# Fitting a minibinder to an ArsR-type domain

How do you grip a surface that mixes small side chains, polar groups, positive charges and greasy patches? That was the problem posed by this site on an HTH arsR-type domain-containing protein, where a helix bearing glutamines and lysines lay beside partly hydrophobic strands.

Here is the target: MGATKTDLFTKEQNDMANMAKALGHPARIAILQYLVKKNACVCGDLVEELGLAQATTSQHLKELKTAGLIQGTIEGASVCYCIDPKVWKQYQQLFSGFFQDVDLLKSCC

And here is the starting binder, 91 residues long: HLTKEEKREIRIAKLQKDAAYYNKPLMYHFYRVEYYDSLIRKLEKNIDNLSKKEKKAYKYYKKQYKYHNKRYDHYLVLYTKAENEIKELRK

A model of the two together, with the target as the first chain:
Amino acid sequence: MGATKTDLFTKEQNDMANMAKALGHPARIAILQYLVKKNACVCGDLVEELGLAQATTSQHLKELKTAGLIQGTIEGASVCYCIDPKVWKQYQQLFSGFFQDVDLLKSCC
Amino acid sequence: HLTKEEKREIRIAKLQKDAAYYNKPLMYHFYRVEYYDSLIRKLEKNIDNLSKKEKKAYKYYKKQYKYHNKRYDHYLVLYTKAENEIKELRK
């Protein structure tokens, strides 16, 4: 537990930071975009679709699972990955609220 | 006899073979972690109402998850070390 997480900052600030960290790698963005494009659980070899080494892909999948953005399920001998729609909506709502409009009439200073 | 560049290429090739060797047990344990995680999550949906048989299975699945996660981490360290050395040699 780092000093920056619990003692000085709100729950929302810590949640935002953790969510940003989960998205803070282009491979994880690519995985999420691929899953969104498929709009379904993806079984089989994400490696071939993404051009990443299996070990690298597995590490990023573990990171995304820990963040709650995806869930793994077993179908036969394969692992299938799906976006968790509840967590996806939480990310959407939190980031939308964070990037609220700024007053453009006062932006020049 | 061999140039510095040729020695570097030979070393990179050796590290690539090491990474490929570690990738096999790494991915095996990754699958086992995902497998037991799936079984654990199914039971946790009804955690307060598990039968005796399900409680025994739950303990077994958590033990297996922990074992395979440790093995995954072990091979990930070895794999990553090989990959990082390749990166350093290619600078």
């Amino acid at each position: 537990m780092g000093a920056t997480k619990t003692d000085l900052f709100t729950k929302e600030q810590n949640d935002m930071a953790n969510m940003a960290k989960a998205l803070g790698h282009p491979a994880r963005i690519a995985i999420l975009q691929y899953l969104v494009k498929k709009n379904a659980c993806v079984c089989g070899d994400l490696v071939e679709e993404l051009g990443l080494a299996q070990a690298t892909t597995s590490q990023h999948l573990k990171e995304l699972k820990t963040a709650g953005l995806i869930q793994g399920t077993i179908e036969g001998a394969s692992v299938c990955y799906c976006i968790d729609p509840k967590v996806w909506k939480q990310y959407q709502q939190l980031f939308s609220g964070f990037f609220q409009d700024v007053d453009l009439l006062k932006s020049c200073c | 006899h061999l140039t510095k560049e040729e020695k570097r290429e030979i070393r990179i090739a050796k590290l690539q073979k090491d990474a490929a060797y570690y990738n096999k047990p790494l991915m095996y344990h990754f699958y086992r972690v995902e497998y037991y995680d799936s079984l654990i999550r199914k039971l946790e949906k009804n955690i307060d109402n598990l039968s005796k048989k399900e409680k025994k299975a739950y303990k077994y699945y958590k033990k297996q998850y922990k074992y395979h996660n440790k093995r995954y981490d072990h091979y990930l360290v070895l794999y990553t070390k090989a990959e990082n050395e390749i990166k350093e040699l290619r600078k």

Every structure and every effect on binding that follows was computed, and none was measured. A script chose the mutations, always in the binder, and applied them to the running best.

## 1. M27Y, F30N, Y31M

Let's begin on the binder's first helix. Met27 lay against target Gln54 and Ser58, Phe30 against target Ser58 and Leu61, and Tyr31 against target Val79. With all three replaced, predicted affinity fell steeply. No reliable complex emerged; lost hydrophobic packing was a plausible cause, though we cannot single out one mutation.

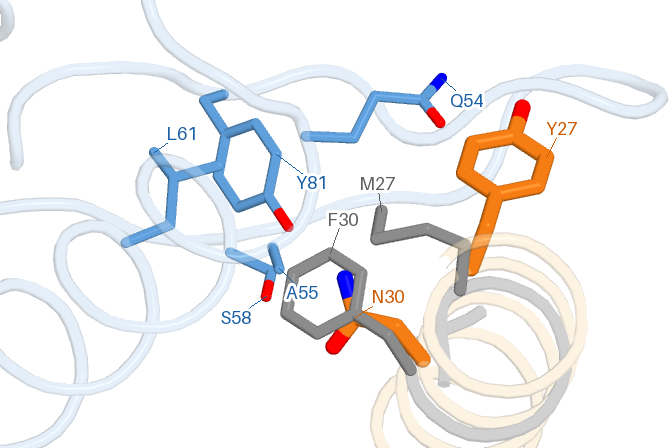
F30N and M27Y laid onto the earlier pose, with old side chains gray, new ones orange, and target residues, including Gln54, Ser58 and Leu61, blue. Only one of the repeated predictions is pictured each time, with dashes for its possible hydrogen bonds; only those that persist from model to model count as bonds in the text.

## 2. V33E

Binder Val33, on the same helix, had no lasting contact with the target. Glutamate here was predicted to be beneficial, and this mutant became the running best. Glu33 formed a salt bridge with target Lys62, which gave up its hydrogen bond to binder Asn69. A polar side chain probably suited that lysine better than valine had.

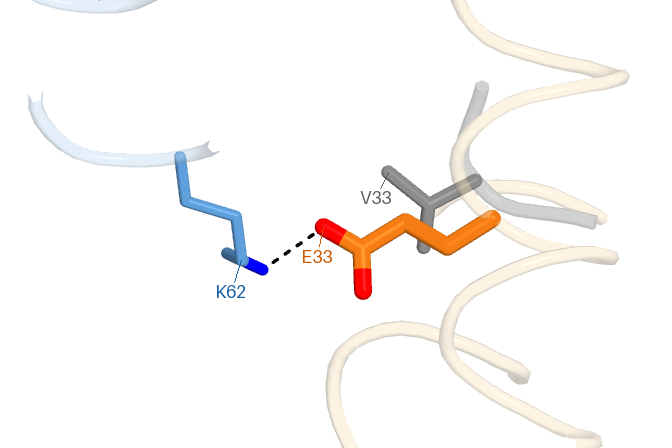
V33E beside target Lys62.

## 3. F30P, Y35N

Binder Phe30 now touched target Ser58, Leu61 and Lys62, while Tyr35 met target Ile74. The double mutant badly underperformed in silico and could not be placed with confidence. Proline may have disrupted the helix, and two aromatic rings had gone as well.

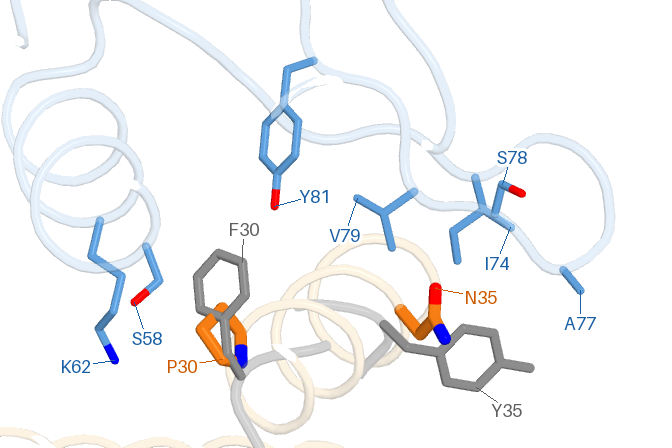
F30P and Y35N laid onto the earlier pose, near target Ser58, Lys62 and Ile74.

## 4. E34S, D37P, L76H

Binder Glu34 and Asp37 both formed salt bridges with target Lys65, and Glu34 also contacted target Val79 and Tyr81. On the binder's second helix, Leu76 rested on target Gln59. These mutations were predicted to be strongly deleterious. Ser34 hydrogen-bonded to target Lys65 and Tyr81, and His76 to the target's Ala55 backbone, but both salt bridges vanished. That loss, with a proline in the helix, likely outweighed the new bonds.

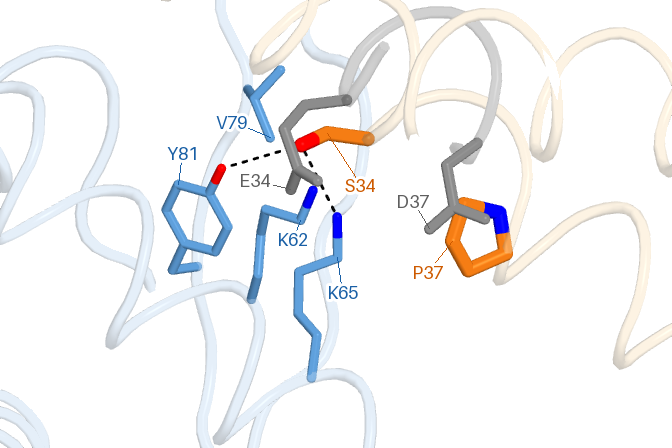
E34S and D37P with target Lys65, Val79 and Tyr81.

## 5. L26V, S38W

Back on the first helix, Leu26 touched target Ala55, while Ser38 contacted target Ile74 and hydrogen-bonded to the target's Gly72 backbone. Predicted affinity rose, and both mutations were carried forward. Val26 kept its contact, Trp38 covered target Thr73 and Ile74, and binder Arg41 took over the backbone bond. The broad indole may have buried more of the strand, although neither mutation was tried alone.

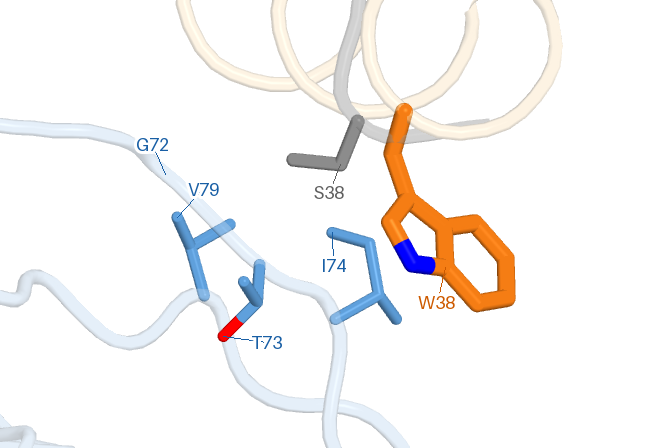
S38W with target Gly72, Thr73 and Ile74.

## 6. M27V, Y72F, L76N

Consider binder Tyr72, on the second helix: it leaned on target Lys62 and hydrogen-bonded to target Ser58 and the Gln59 backbone. Met27 still touched target Gln54 and Ser58, and Leu76 target Gln59. Changing all three sent predicted affinity sharply down. Phe72, lacking the hydroxyl, lost those bonds, and Val27 no longer reached target Ser58. Either loss could have mattered, despite a new bond from Asn76 to target Gln59.

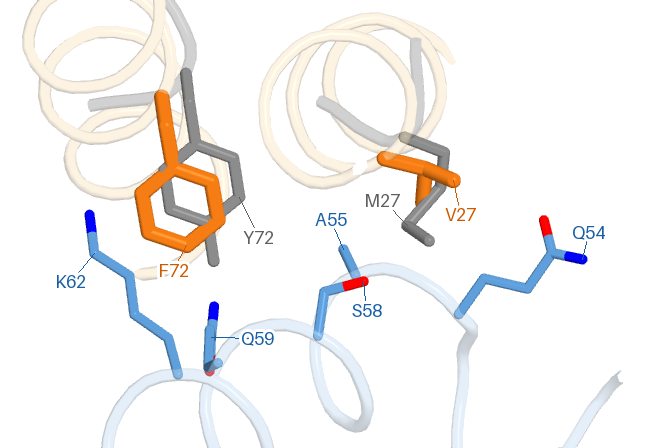
Y72F and M27V with target Gln54, Ser58, Gln59 and Lys62.

## 7. R41M, L76Y, T80A

Binder Arg41 held the target's Gly72 backbone, Leu76 lay on target Gln59, and Thr80 only grazed that glutamine. Together, the mutations were predicted to be neutral, and the running best stayed. Met41 lost the hydrogen bond, Ala80 made no stable contact, and Tyr76 spanned target Ala55 and Gln59. Gains and losses may have cancelled, or each may have been small.

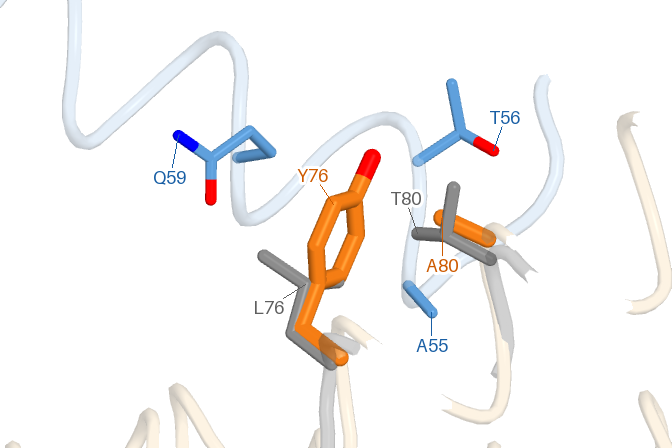
L76Y and T80A with target Ala55, Thr56 and Gln59.

## 8. Y35V, Y72M

By now binder Tyr35 merely brushed target Ile74, whereas Tyr72 retained its bonds to target Ser58 and Gln59. This pair was predicted to be highly deleterious. Val35 settled against target Ile74 and Met72 against target Ser58 and Lys62, but the hydrogen bonds were gone. Suspicion again fell on the missing Tyr72 hydroxyl, though its effect was not isolated.

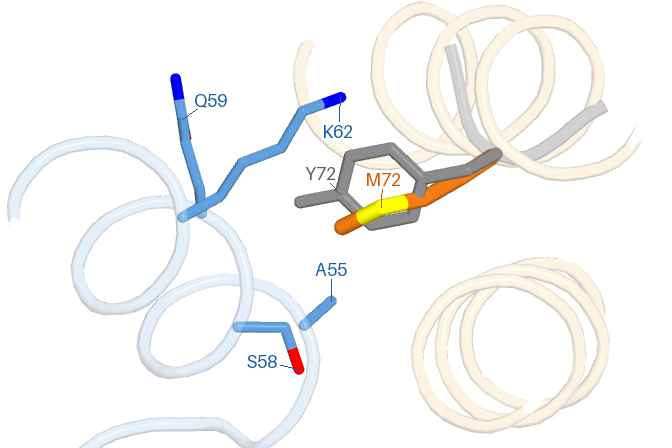
Y72M with target Ser58, Gln59 and Lys62.

## 9. R41K

What about changing only binder Arg41, the partner of the target's Gly72 backbone? Predicted affinity hardly moved, and the mutation was not kept. Lys41 found no regular partner, suggesting that the backbone bond contributed little.

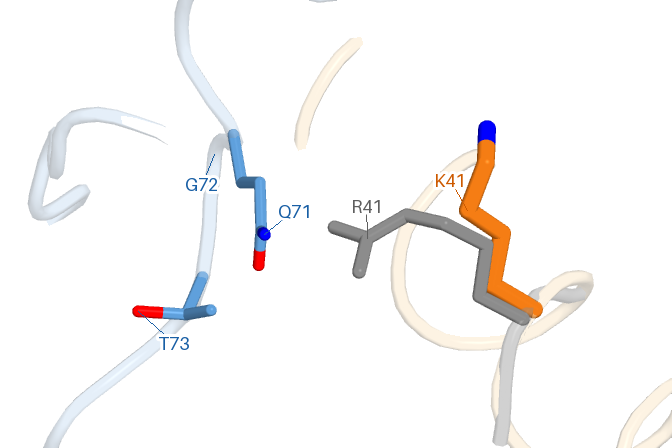
R41K with target Gln71, Gly72 and Thr73.

## 10. E33Q

Here binder Glu33, salt-bridged to target Lys62, became its uncharged amide. The swap was predicted to be neutral, so glutamate stayed. Gln33 still lay against the lysine, which suggested that a polar contact mattered more than the charge itself.

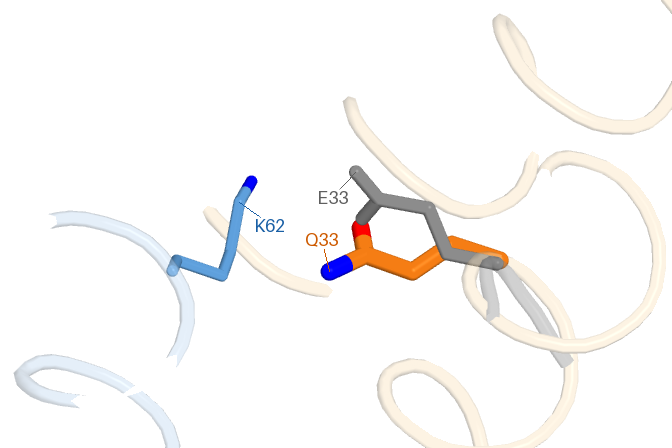
E33Q beside target Lys62.

## 11. Y79V

Farther along the binder's second helix, Tyr79 covered target Ala55. The valine mutant underperformed the running best in silico. Val79 scarcely reached the alanine; so small a target side chain presumably needed a large partner to close the gap.

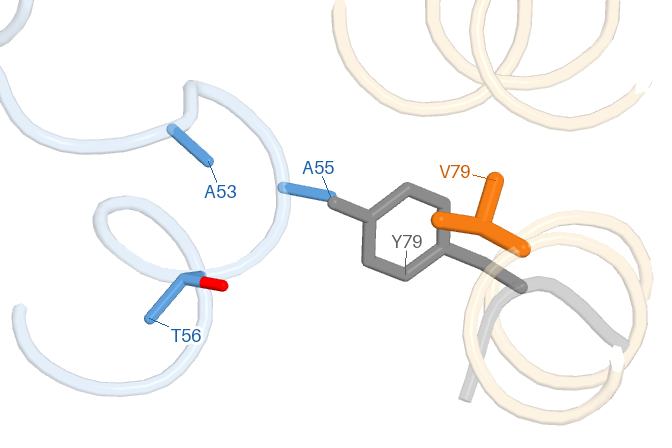
Y79V with target Ala53, Ala55 and Thr56.

## 12. N23H

On the binder's first helix, Asn23 hydrogen-bonded to target Gln54 and the Ala55 backbone. With histidine there, predicted affinity fell. His23 kept the backbone bond and pressed against the alanine, but lost the bond to target Gln54. The compact amide may have fitted this polar spot better.

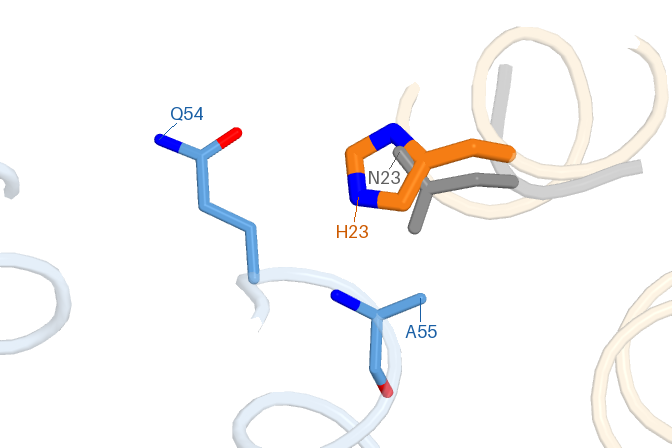
N23H with target Gln54 and Ala55.

## 13. D37Q, W38F, Y79S

Binder Asp37 paired with target Lys65, Trp38 covered target Thr73 and Ile74, and Tyr79 met target Ala55. The triple mutant underperformed by a wide margin in silico, leaving no trustworthy pose. Removing a charge while shrinking two large side chains perhaps weakened both ends of the interface.

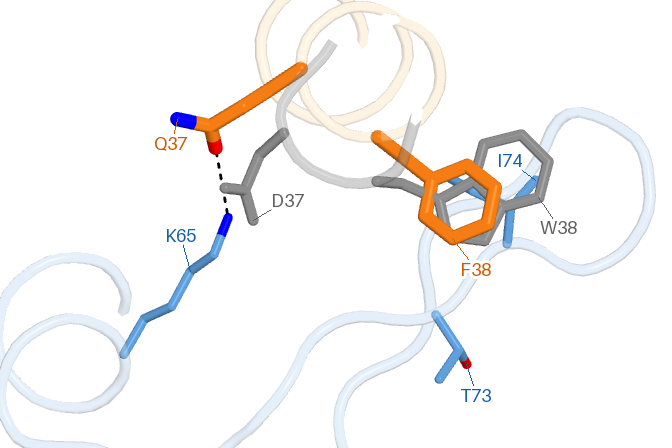
W38F and D37Q with target Lys65, Thr73 and Ile74.

## 14. E33V, N69D, Y72K

These three binder residues surrounded target Lys62: Glu33 formed the salt bridge, Asn69 made glancing contact, and Tyr72 lay alongside. Predicted affinity dropped heavily. The binding geometry was too uncertain to read, but losing Tyr72's hydrogen bonds and putting lysine near lysine were reasonable suspects.

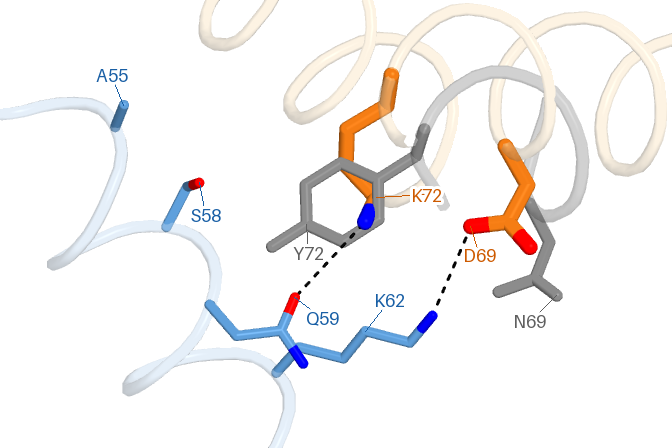
Y72K and N69D with target Ser58, Gln59 and Lys62.

## 15. L76Y, Y79F, T80S

On the binder's second helix, Leu76 and, faintly, Thr80 touched target Gln59, while Tyr79 sat on target Ala55. This mutant outperformed the running best in silico and replaced it. Tyr76 stayed on the glutamine, Ser80 had no persistent contact, and Phe79 reached both target Ala53 and Ala55. Binder Tyr72 also gained a hydrogen bond to target Gln59. Wider nonpolar cover of the alanines may have helped, but the credit belonged to the set.

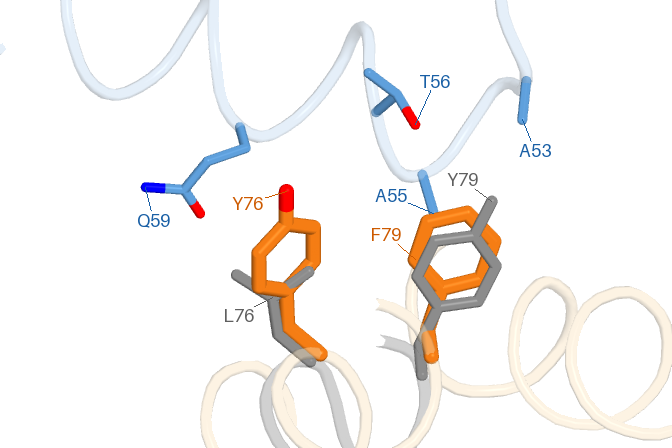
Y79F and L76Y with target Ala53, Ala55 and Gln59.

## 16. E33D

This mutation shortened binder Glu33, the partner of target Lys62, by one carbon. Predicted affinity held roughly level, and the running best was unchanged. Asp33 preserved the salt bridge, probably because the flexible lysine could accommodate either length.

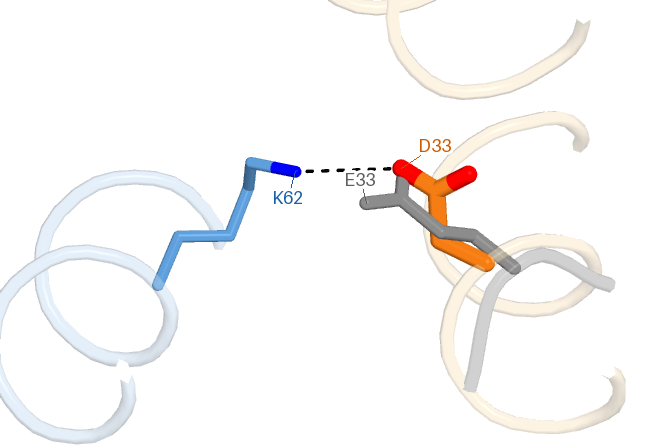
E33D beside target Lys62.

## What this target wants from a binder

The overall best was mutant 15, which carried L26V, V33E, S38W, L76Y, Y79F and T80S and far outperformed the starting design in silico.

Here is its sequence: HLTKEEKREIRIAKLQKDAAYYNKPVMYHFYREEYYDWLIRKLEKNIDNLSKKEKKAYKYYKKQYKYHNKRYDHYYVLFSKAENEIKELRK

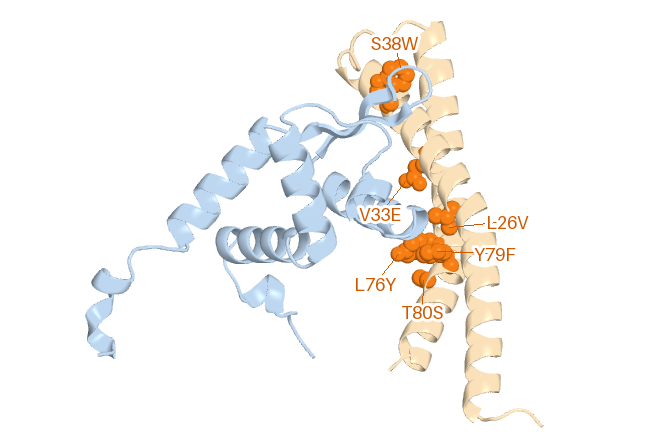
The final complex, with the target pale blue, the binder pale orange, and side chains that differ from the start as orange spheres.

So what should you take away? Along the target's helix, the predictions favored aromatic binder residues: Phe30 over target Ser58, Leu61 and Lys62, and Tyr72 hydrogen-bonding to target Ser58 and Gln59, although neither was changed alone. Near target Ala55, they preferred a ring to valine at binder position 79, and asparagine to histidine at 23.

Opposite the target's lysines, they favored a polar residue at binder position 33, where glutamate, aspartate and glutamine served about equally. On the evidence of combined mutations, they also favored acids at 34 and 37 facing target Lys65, and Trp38, alongside Val26, with its indole over the target's strand.

Binder position 41 appeared tolerant. The predictions argued against combinations that put proline in the first helix, removed the Tyr72 hydroxyl, or stripped several aromatic or charged contacts at once.